Mutating an antibody Fv against ribosomal protein S15

The target is 30S ribosomal protein S15 from Halobacteria: MEERVVELAEAGHSPSEIGVKLRDEGVNGTPVPDVSLATGKKVTEILEEHDAEPELPEDLRNLMERAVRLREHMDENPGDHQNKRALQNSEAKIRRLVDYYRGDELDETFTYSYDAAVDLLE

The starting Fv, numbered sequentially along each chain: VH: QVQLQQSGPEDVKPGASVKISCKASGYSFDIDDFLWNWVKQSPGKGLEWLAHIVFGEFALYNPSLKSRATLTVDKSSSTVYLELRSLTSEDSSVYYCARLYLGSSDVYVYYWGQGTTVTVSS VL: DIVMTQTPSSLPVSLGDQASISCRSSQSYRRRGVKPSLEWYLQKPGQSPKLLIYKVSNRASGVPDRFSGSGSGTDFTLKISRVEAEDLGIYYCFQLLRNLATFGAGTKLELK

The predicted pose of the binder on its target:
Amino acid sequence: MEERVVELAEAGHSPSEIGVKLRDEGVNGTPVPDVSLATGKKVTEILEEHDAEPELPEDLRNLMERAVRLREHMDENPGDHQNKRALQNSEAKIRRLVDYYRGDELDETFTYSYDAAVDLLE
Amino acid sequence: QVQLQQSGPEDVKPGASVKISCKASGYSFDIDDFLWNWVKQSPGKGLEWLAHIVFGEFALYNPSLKSRATLTVDKSSSTVYLELRSLTSEDSSVYYCARLYLGSSDVYVYYWGQGTTVTVSS
Amino acid sequence: DIVMTQTPSSLPVSLGDQASISCRSSQSYRRRGVKPSLEWYLQKPGQSPKLLIYKVSNRASGVPDRFSGSGSGTDFTLKISRVEAEDLGIYYCFQLLRNLATFGAGTKLELK
Repeated sequence: MEERVVELAEAGHSPSEIGVKLRDEGVNGTPVPDVSLATGKKVTEILEEHDAEPELPEDLRNLMERAVRLREHMDENPGDHQNKRALQNSEAKIRRLVDYYRGDELDETFTYSYDAAVDLLE
Repeated sequence: QVQLQQSGPEDVKPGASVKISCKASGYSFDIDDFLWNWVKQSPGKGLEWLAHIVFGEFALYNPSLKSRATLTVDKSSSTVYLELRSLTSEDSSVYYCARLYLGSSDVYVYYWGQGTTVTVSS
Repeated sequence: DIVMTQTPSSLPVSLGDQASISCRSSQSYRRRGVKPSLEWYLQKPGQSPKLLIYKVSNRASGVPDRFSGSGSGTDFTLKISRVEAEDLGIYYCFQLLRNLATFGAGTKLELK
């Protein structure tokens, strides 16, 4: 189980994608619907223990954290035009930096979204 | 047409700090579209990547710097700075800035500064 | 840590010779068949480095077609089909992977 998790991470899959692949493909043909239940550990904990955790580049991580904070603040304060424009600007920059990292630090099919950012920042 | 001008040579003692500047000329207001690299070249040795700052805000550092470096930006003057602290004789080198355009197209253009010599001597 | 090993460290040539420079990454660069961001630079004496090749095989603007890059996995090659005097200097490969950008140690292309 843990060896398969590490193999998928080394193949460039995010912790979220690893969970999905284990559900769909399983280990030795046996589906794993919940890695945490099967192992007692989260995918991220398994990866950390094996020095195989995927890392966002720190510059991209920090930019994504800003966008997530702006989005969450806007959910609490509807109609804040200044934060809406700041969010749009941050998301445009994220997409440009993702293009720079795609194929190397990021999977070549990676596409930015709020859900992707929350998932990777966890 | 675009030139990167770096600050002049520095002669300092061990334990001191230096702050090297890199200024773009020929165009105004471009600093947010670029990834700015800093590269070191020790006498008789090859090139070593030190750090970059993207969109004038988000930095990534080589761990070999051991948190001794800080990149900053002055957007009003289109100037990027590298500050190195706690200098030793091993920091005696030529320091280059280099700029990569991060656009939406597949354009891969680097411009390099002329280099700044830092000499650390007892 | 990624180590980029360049060979040879020095390459004596006559003008008009073909030259070949190798760069090898200590780890597999590509996991899923996408071209890595491997670059080649030339630094002439007293000058800043200049980009020659990006993404393994793409020539930068203004770079003559006598320069070509190739390779995959961990092994990459820069070839010069006919060396001219302006090609002399030190060649570096460069790779960005896992939050670390790394140059090779360099190959000095020099006259015999």

Every structure and effect described here is computed, not measured.

Step 1. Is heavy-chain F55V + light-chain R30P a gain-of-affinity change?

Prediction: No, it reduces affinity. In the template, the best design so far, F55 in CDR-H2 rests against target L63, K93, R96 and L97, while R30 makes no steady contact. The variant has no reliable pose. Valine may be too small for that patch, though proline could also distort CDR-L1.

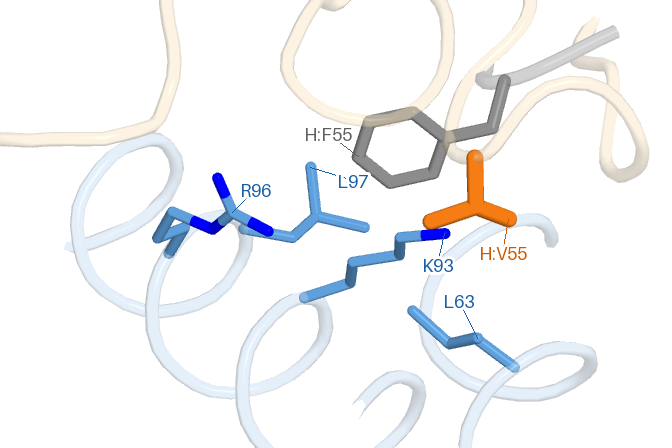
Heavy-chain F55V beside target L63, K93, R96 and L97, with the old side chain gray, the new orange and target residues blue. These views use one predicted model apiece and draw its polar contacts as dashes; the text counts only contacts that most of the models share.

Step 2. Could you say whether, after heavy-chain F58W + L102R and light-chain S37Y, the binder attaches better?

Prediction: No, it attaches less well. F58 lies along a target helix at D59, N62, L63 and R66. L102 meets target Y100 and hydrogen-bonds through its backbone to R96, and S37 hydrogen-bonds to target D104. All three replacements are larger and may crowd these sites, but the new pose is too uncertain to tell.

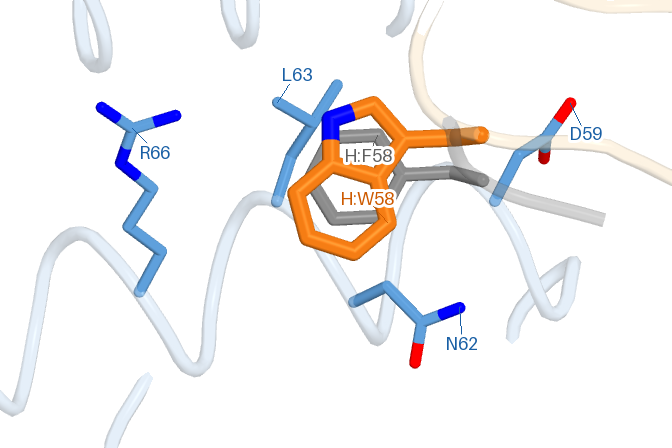
Heavy-chain F58W with target D59, N62, L63 and R66.

Step 3. If we make heavy-chain F55M + light-chain R30H, do we lose affinity?

Prediction: Yes, affinity falls, and no dependable pose emerges. Methionine is hydrophobic and longer than valine, so the patch around target L63 and L97 may need a flat ring specifically. However, R30 changes here too, as in step 1.

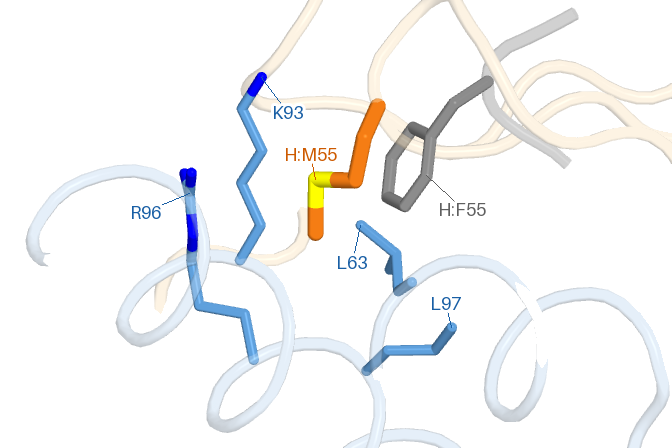
Heavy-chain F55M with target L63, K93, R96 and L97.

Step 4. Should I expect heavy-chain F55E + F58Y to leave binding intact, or change it?

Prediction: Change it, much for the worse. Both phenylalanines cover target L63, and the model cannot confidently place the variant. Glutamate could in principle pair with target K93 or R96, but burying its charge against leucines is probably costly. Tyrosine's added hydroxyl may contribute.

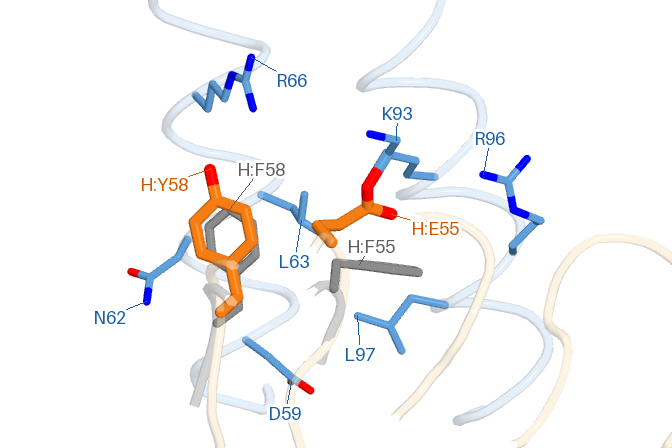
Heavy-chain F58Y + F55E with target D59, N62, L63, R66, K93, R96 and L97.

Step 5. How is binding affected by heavy-chain H52D + L102D?

Prediction: Negatively. H52 hydrogen-bonds to target D59, and L102 sits against target Y100. The new pose is unresolved, but one aspartate would plausibly repel D59 while the other removes nonpolar cover from Y100.

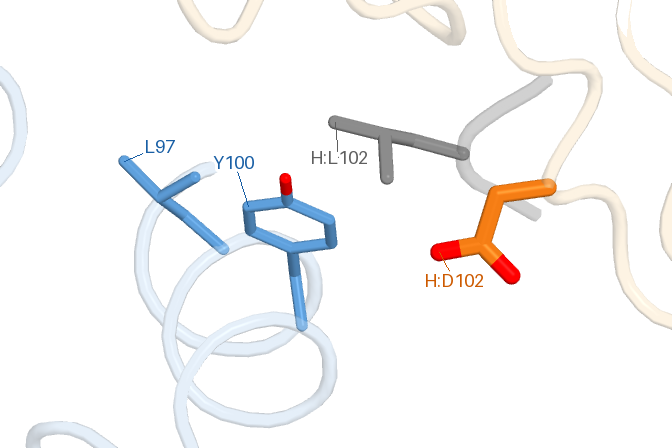
Heavy-chain L102D, laid onto the template's pose, with target L97 and Y100.

Step 6. Does the heavy-chain V54N + L102Q variant gain or lose affinity?

Prediction: It loses affinity. V54 nestles against target D59 and L97, and L102 against Y100. No trustworthy pose remains once both become amides, which suggests that at least one site prefers a hydrophobic side chain even to an uncharged polar one.

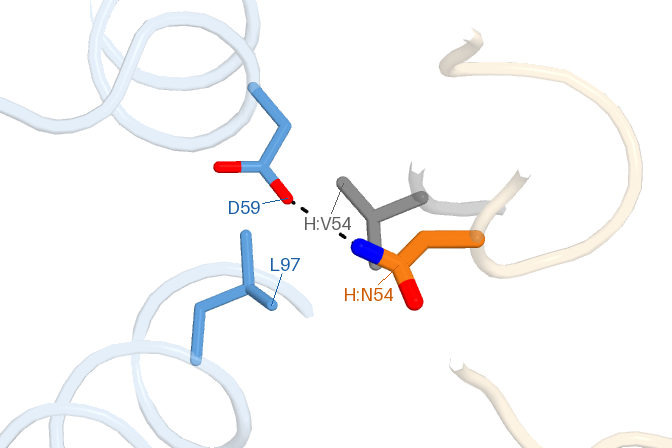
Heavy-chain V54N with target D59 and L97.

Step 7. Is heavy-chain E57A + L100D a gain-of-affinity change?

Prediction: No, affinity is about unchanged. Alanine gives up the salt bridge to target R66, aspartate only grazes target Y100, and CDR-H2 loses some packing. New contacts may compensate, including hydrogen bonds from the heavy-chain D32 backbone to target R96 and from heavy-chain H52 to target Y101. The template stays as it is.

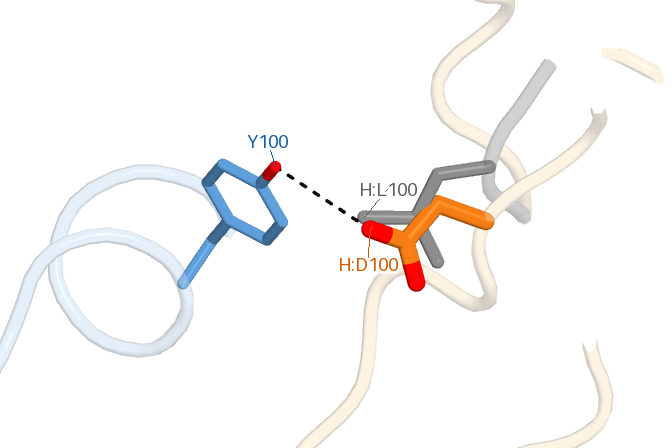
Heavy-chain L100D with target Y100.

Step 8. After heavy-chain A59P + light-chain V34G, does the binder attach better than before?

Prediction: Yes, it attaches better, and this becomes the template. Position 59 skims target D59 either way, and glycine loses valine's faint contact with target G103. Light-chain Y29 and L96 gain packing on target G103 and E105 respectively, while light-chain R31 loses its hydrogen bond to target A9. Proline restricts a backbone and glycine frees it, so loop shape may explain the gain.

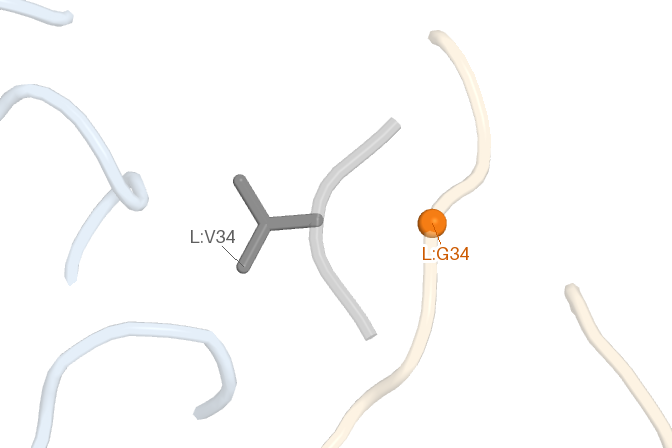
Light-chain V34G, with the old binder laid onto the new pose and no target residue close enough to draw.

Step 9. If we make heavy-chain Y108R + light-chain R32K, do we lose affinity?

Prediction: No, we gain it, and both mutations join the template. Y108 in CDR-H3 scarcely reaches target Y100, whereas arginine packs against it, as a long, flat-ended cation can against an aromatic ring. Heavy-chain D33 adds a backbone hydrogen bond to target R96. K32 stays peripheral, near target D107, so R108 is the likelier cause, though it is not tested alone.

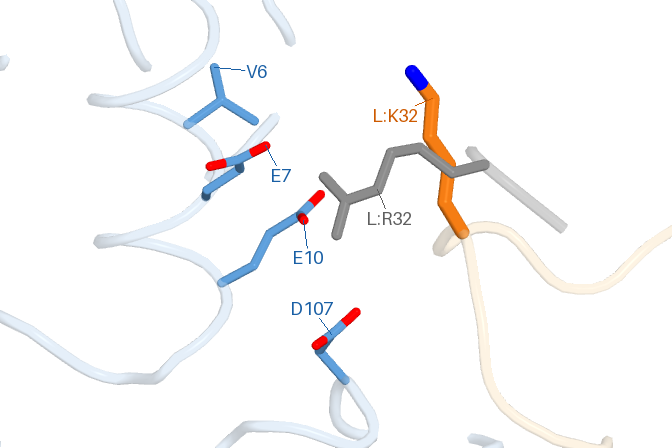
Light-chain R32K with target V6, E7, E10 and D107.

Step 10. Should I expect heavy-chain H52R + Y110F to leave binding intact, or change it?

Prediction: Change it, for the worse. R52 replaces histidine's hydrogen bond to target D59 with a salt bridge and also engages target Y101, while position 110 just brushes Y100 as before. Heavy-chain F58 loses its packing on target R66, but other contacts appear, so the contacts do not readily explain the loss.

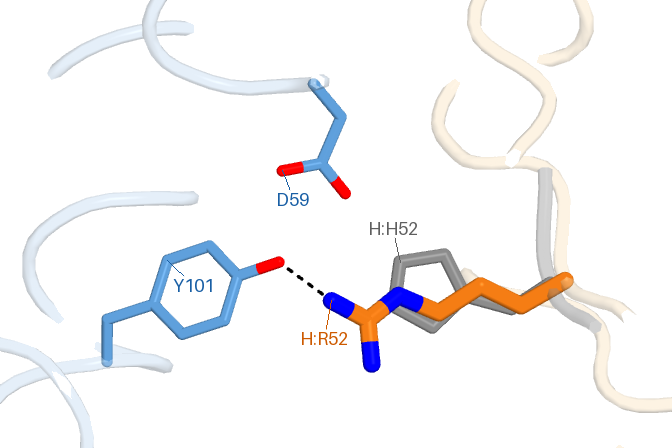
Heavy-chain H52R with target D59 and Y101.

Step 11. How is binding affected by heavy-chain F58L + light-chain L96S?

Prediction: Very negatively, with no convincing pose left. F58 spans the target helix from D59 to R66, and L96 in CDR-L3 leans on target Y100. Both replacements are smaller and may leave gaps. Tryptophan, tyrosine and leucine at heavy-chain 58 have now all appeared in weaker designs, always alongside other mutations.

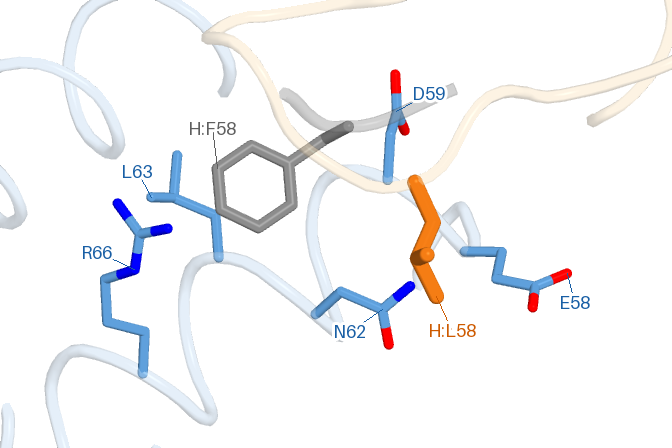
Heavy-chain F58L, laid onto the template's pose, with target E58, D59, N62, L63 and R66.

Step 12. Does heavy-chain L60I with light-chain G34V + L96K gain or lose affinity?

Prediction: It gains affinity and becomes the template. The pose shifts, and K96 trades leucine's packing on target Y100 for a salt bridge with E105. The restored V34 also meets E105, and I60 reaches target D59 as well as E58. Light-chain K35 pairs its backbone with those of target D104 and E105, although some earlier contacts with D104 and R96 go. A closer fit to this acidic loop probably helps, but the three mutations cannot be separated.

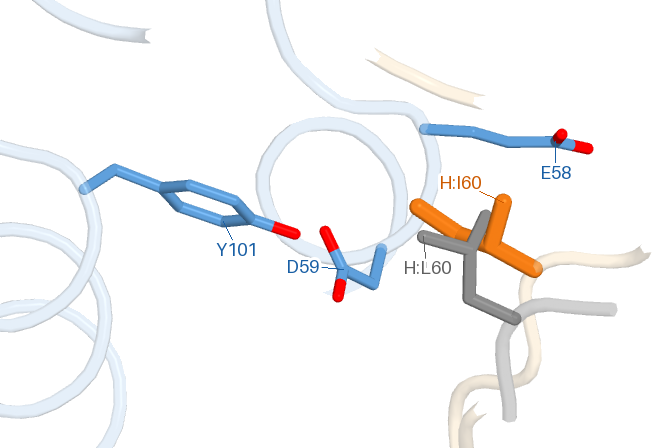
Heavy-chain L60I with target E58, D59 and Y101.

Step 13. Is heavy-chain V54N + light-chain S37N a gain-of-affinity change?

Prediction: No, it sharply reduces affinity, and the pose becomes uncertain. As in step 6, V54N puts a polar group where valine meets target L97. S37 hydrogen-bonds to target D104, and asparagine, though also a donor, may be too bulky there.

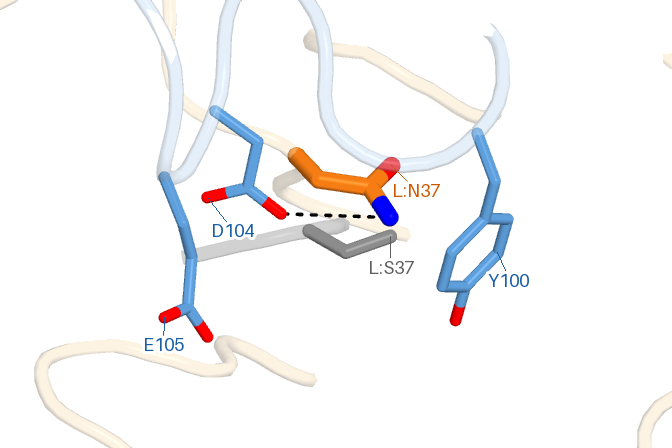
Light-chain S37N with target Y100, D104 and E105.

Step 14. Could you say whether heavy-chain D32R + H52G with light-chain K32N makes the binder attach better?

Prediction: No, it attaches far less well. D32R removes a salt bridge with target K93 and may repel it, while glycine cannot keep the hydrogen bond to target D59. Heavy-chain I60 and light-chain R98 also lose contacts along target E55 to E58. Light-chain 32 hardly touches the target in either form, so the heavy-chain mutations are the likelier culprits.

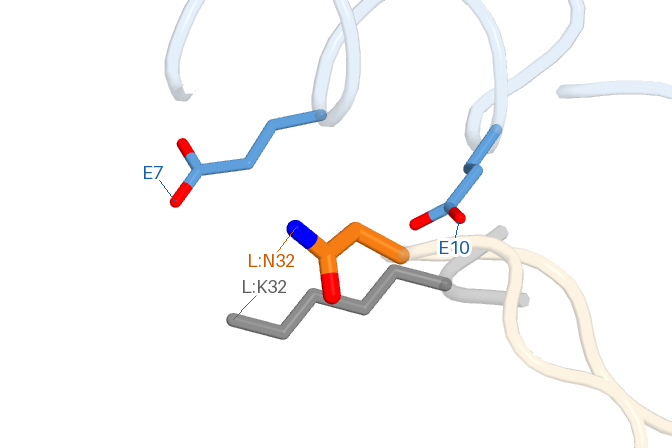
Light-chain K32N with target E7 and E10.

Step 15. If we make heavy-chain D33A + light-chain R31K, do we lose affinity?

Prediction: Yes, affinity falls. Alanine abandons the salt bridge to target R96, and heavy-chain L102 loses its backbone hydrogen bond to that residue. R31 hydrogen-bonds to the backbone of target A52 and E53, whereas lysine makes no steady contact, perhaps because it lacks arginine's spread of donors.

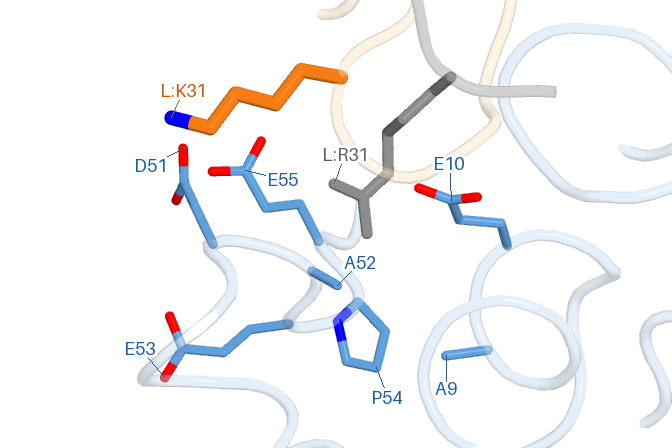
Light-chain R31K with target A9, E10, D51, A52, E53, P54 and E55.

The best design is the template from step 12, carrying heavy-chain A59P + L60I + Y108R and light-chain R32K + L96K. It has a confidently modelled interface and is predicted to bind far better than the starting Fv.

Its sequence is: VH: QVQLQQSGPEDVKPGASVKISCKASGYSFDIDDFLWNWVKQSPGKGLEWLAHIVFGEFPIYNPSLKSRATLTVDKSSSTVYLELRSLTSEDSSVYYCARLYLGSSDVRVYYWGQGTTVTVSS VL: DIVMTQTPSSLPVSLGDQASISCRSSQSYRRKGVKPSLEWYLQKPGQSPKLLIYKVSNRASGVPDRFSGSGSGTDFTLKISRVEAEDLGIYYCFQKLRNLATFGAGTKLELK

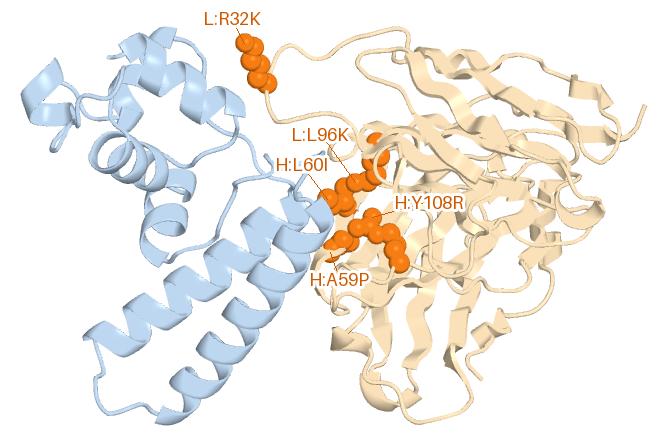
The final complex, target pale blue and binder pale orange, with side chains that differ from the start as orange spheres.

Since every step combines mutations, the preferences at single positions are inferences. On the target's helices, the predictions favor hydrophobic cover: heavy-chain F55 and F58 over target L63, V54 against target L97, and L102, joined by R108, on target Y100. Around that core they favor acidic heavy-chain D32 and D33 facing target K93 and R96, and heavy-chain H52 hydrogen-bonding to target D59. Heavy-chain E57 and L100 appear more tolerant of change.

At the target's acidic loops, the predictions favor donors and positive charge: light-chain K96 and R98 at target E105, a small S37 at target D104, and R31 at the backbone of target A52 and E53. They disfavor replacing either phenylalanine, making heavy-chain 54 or 102 polar, enlarging light-chain 37, and removing the aspartates. An added salt bridge, as with heavy-chain H52R, does not guarantee better predicted binding.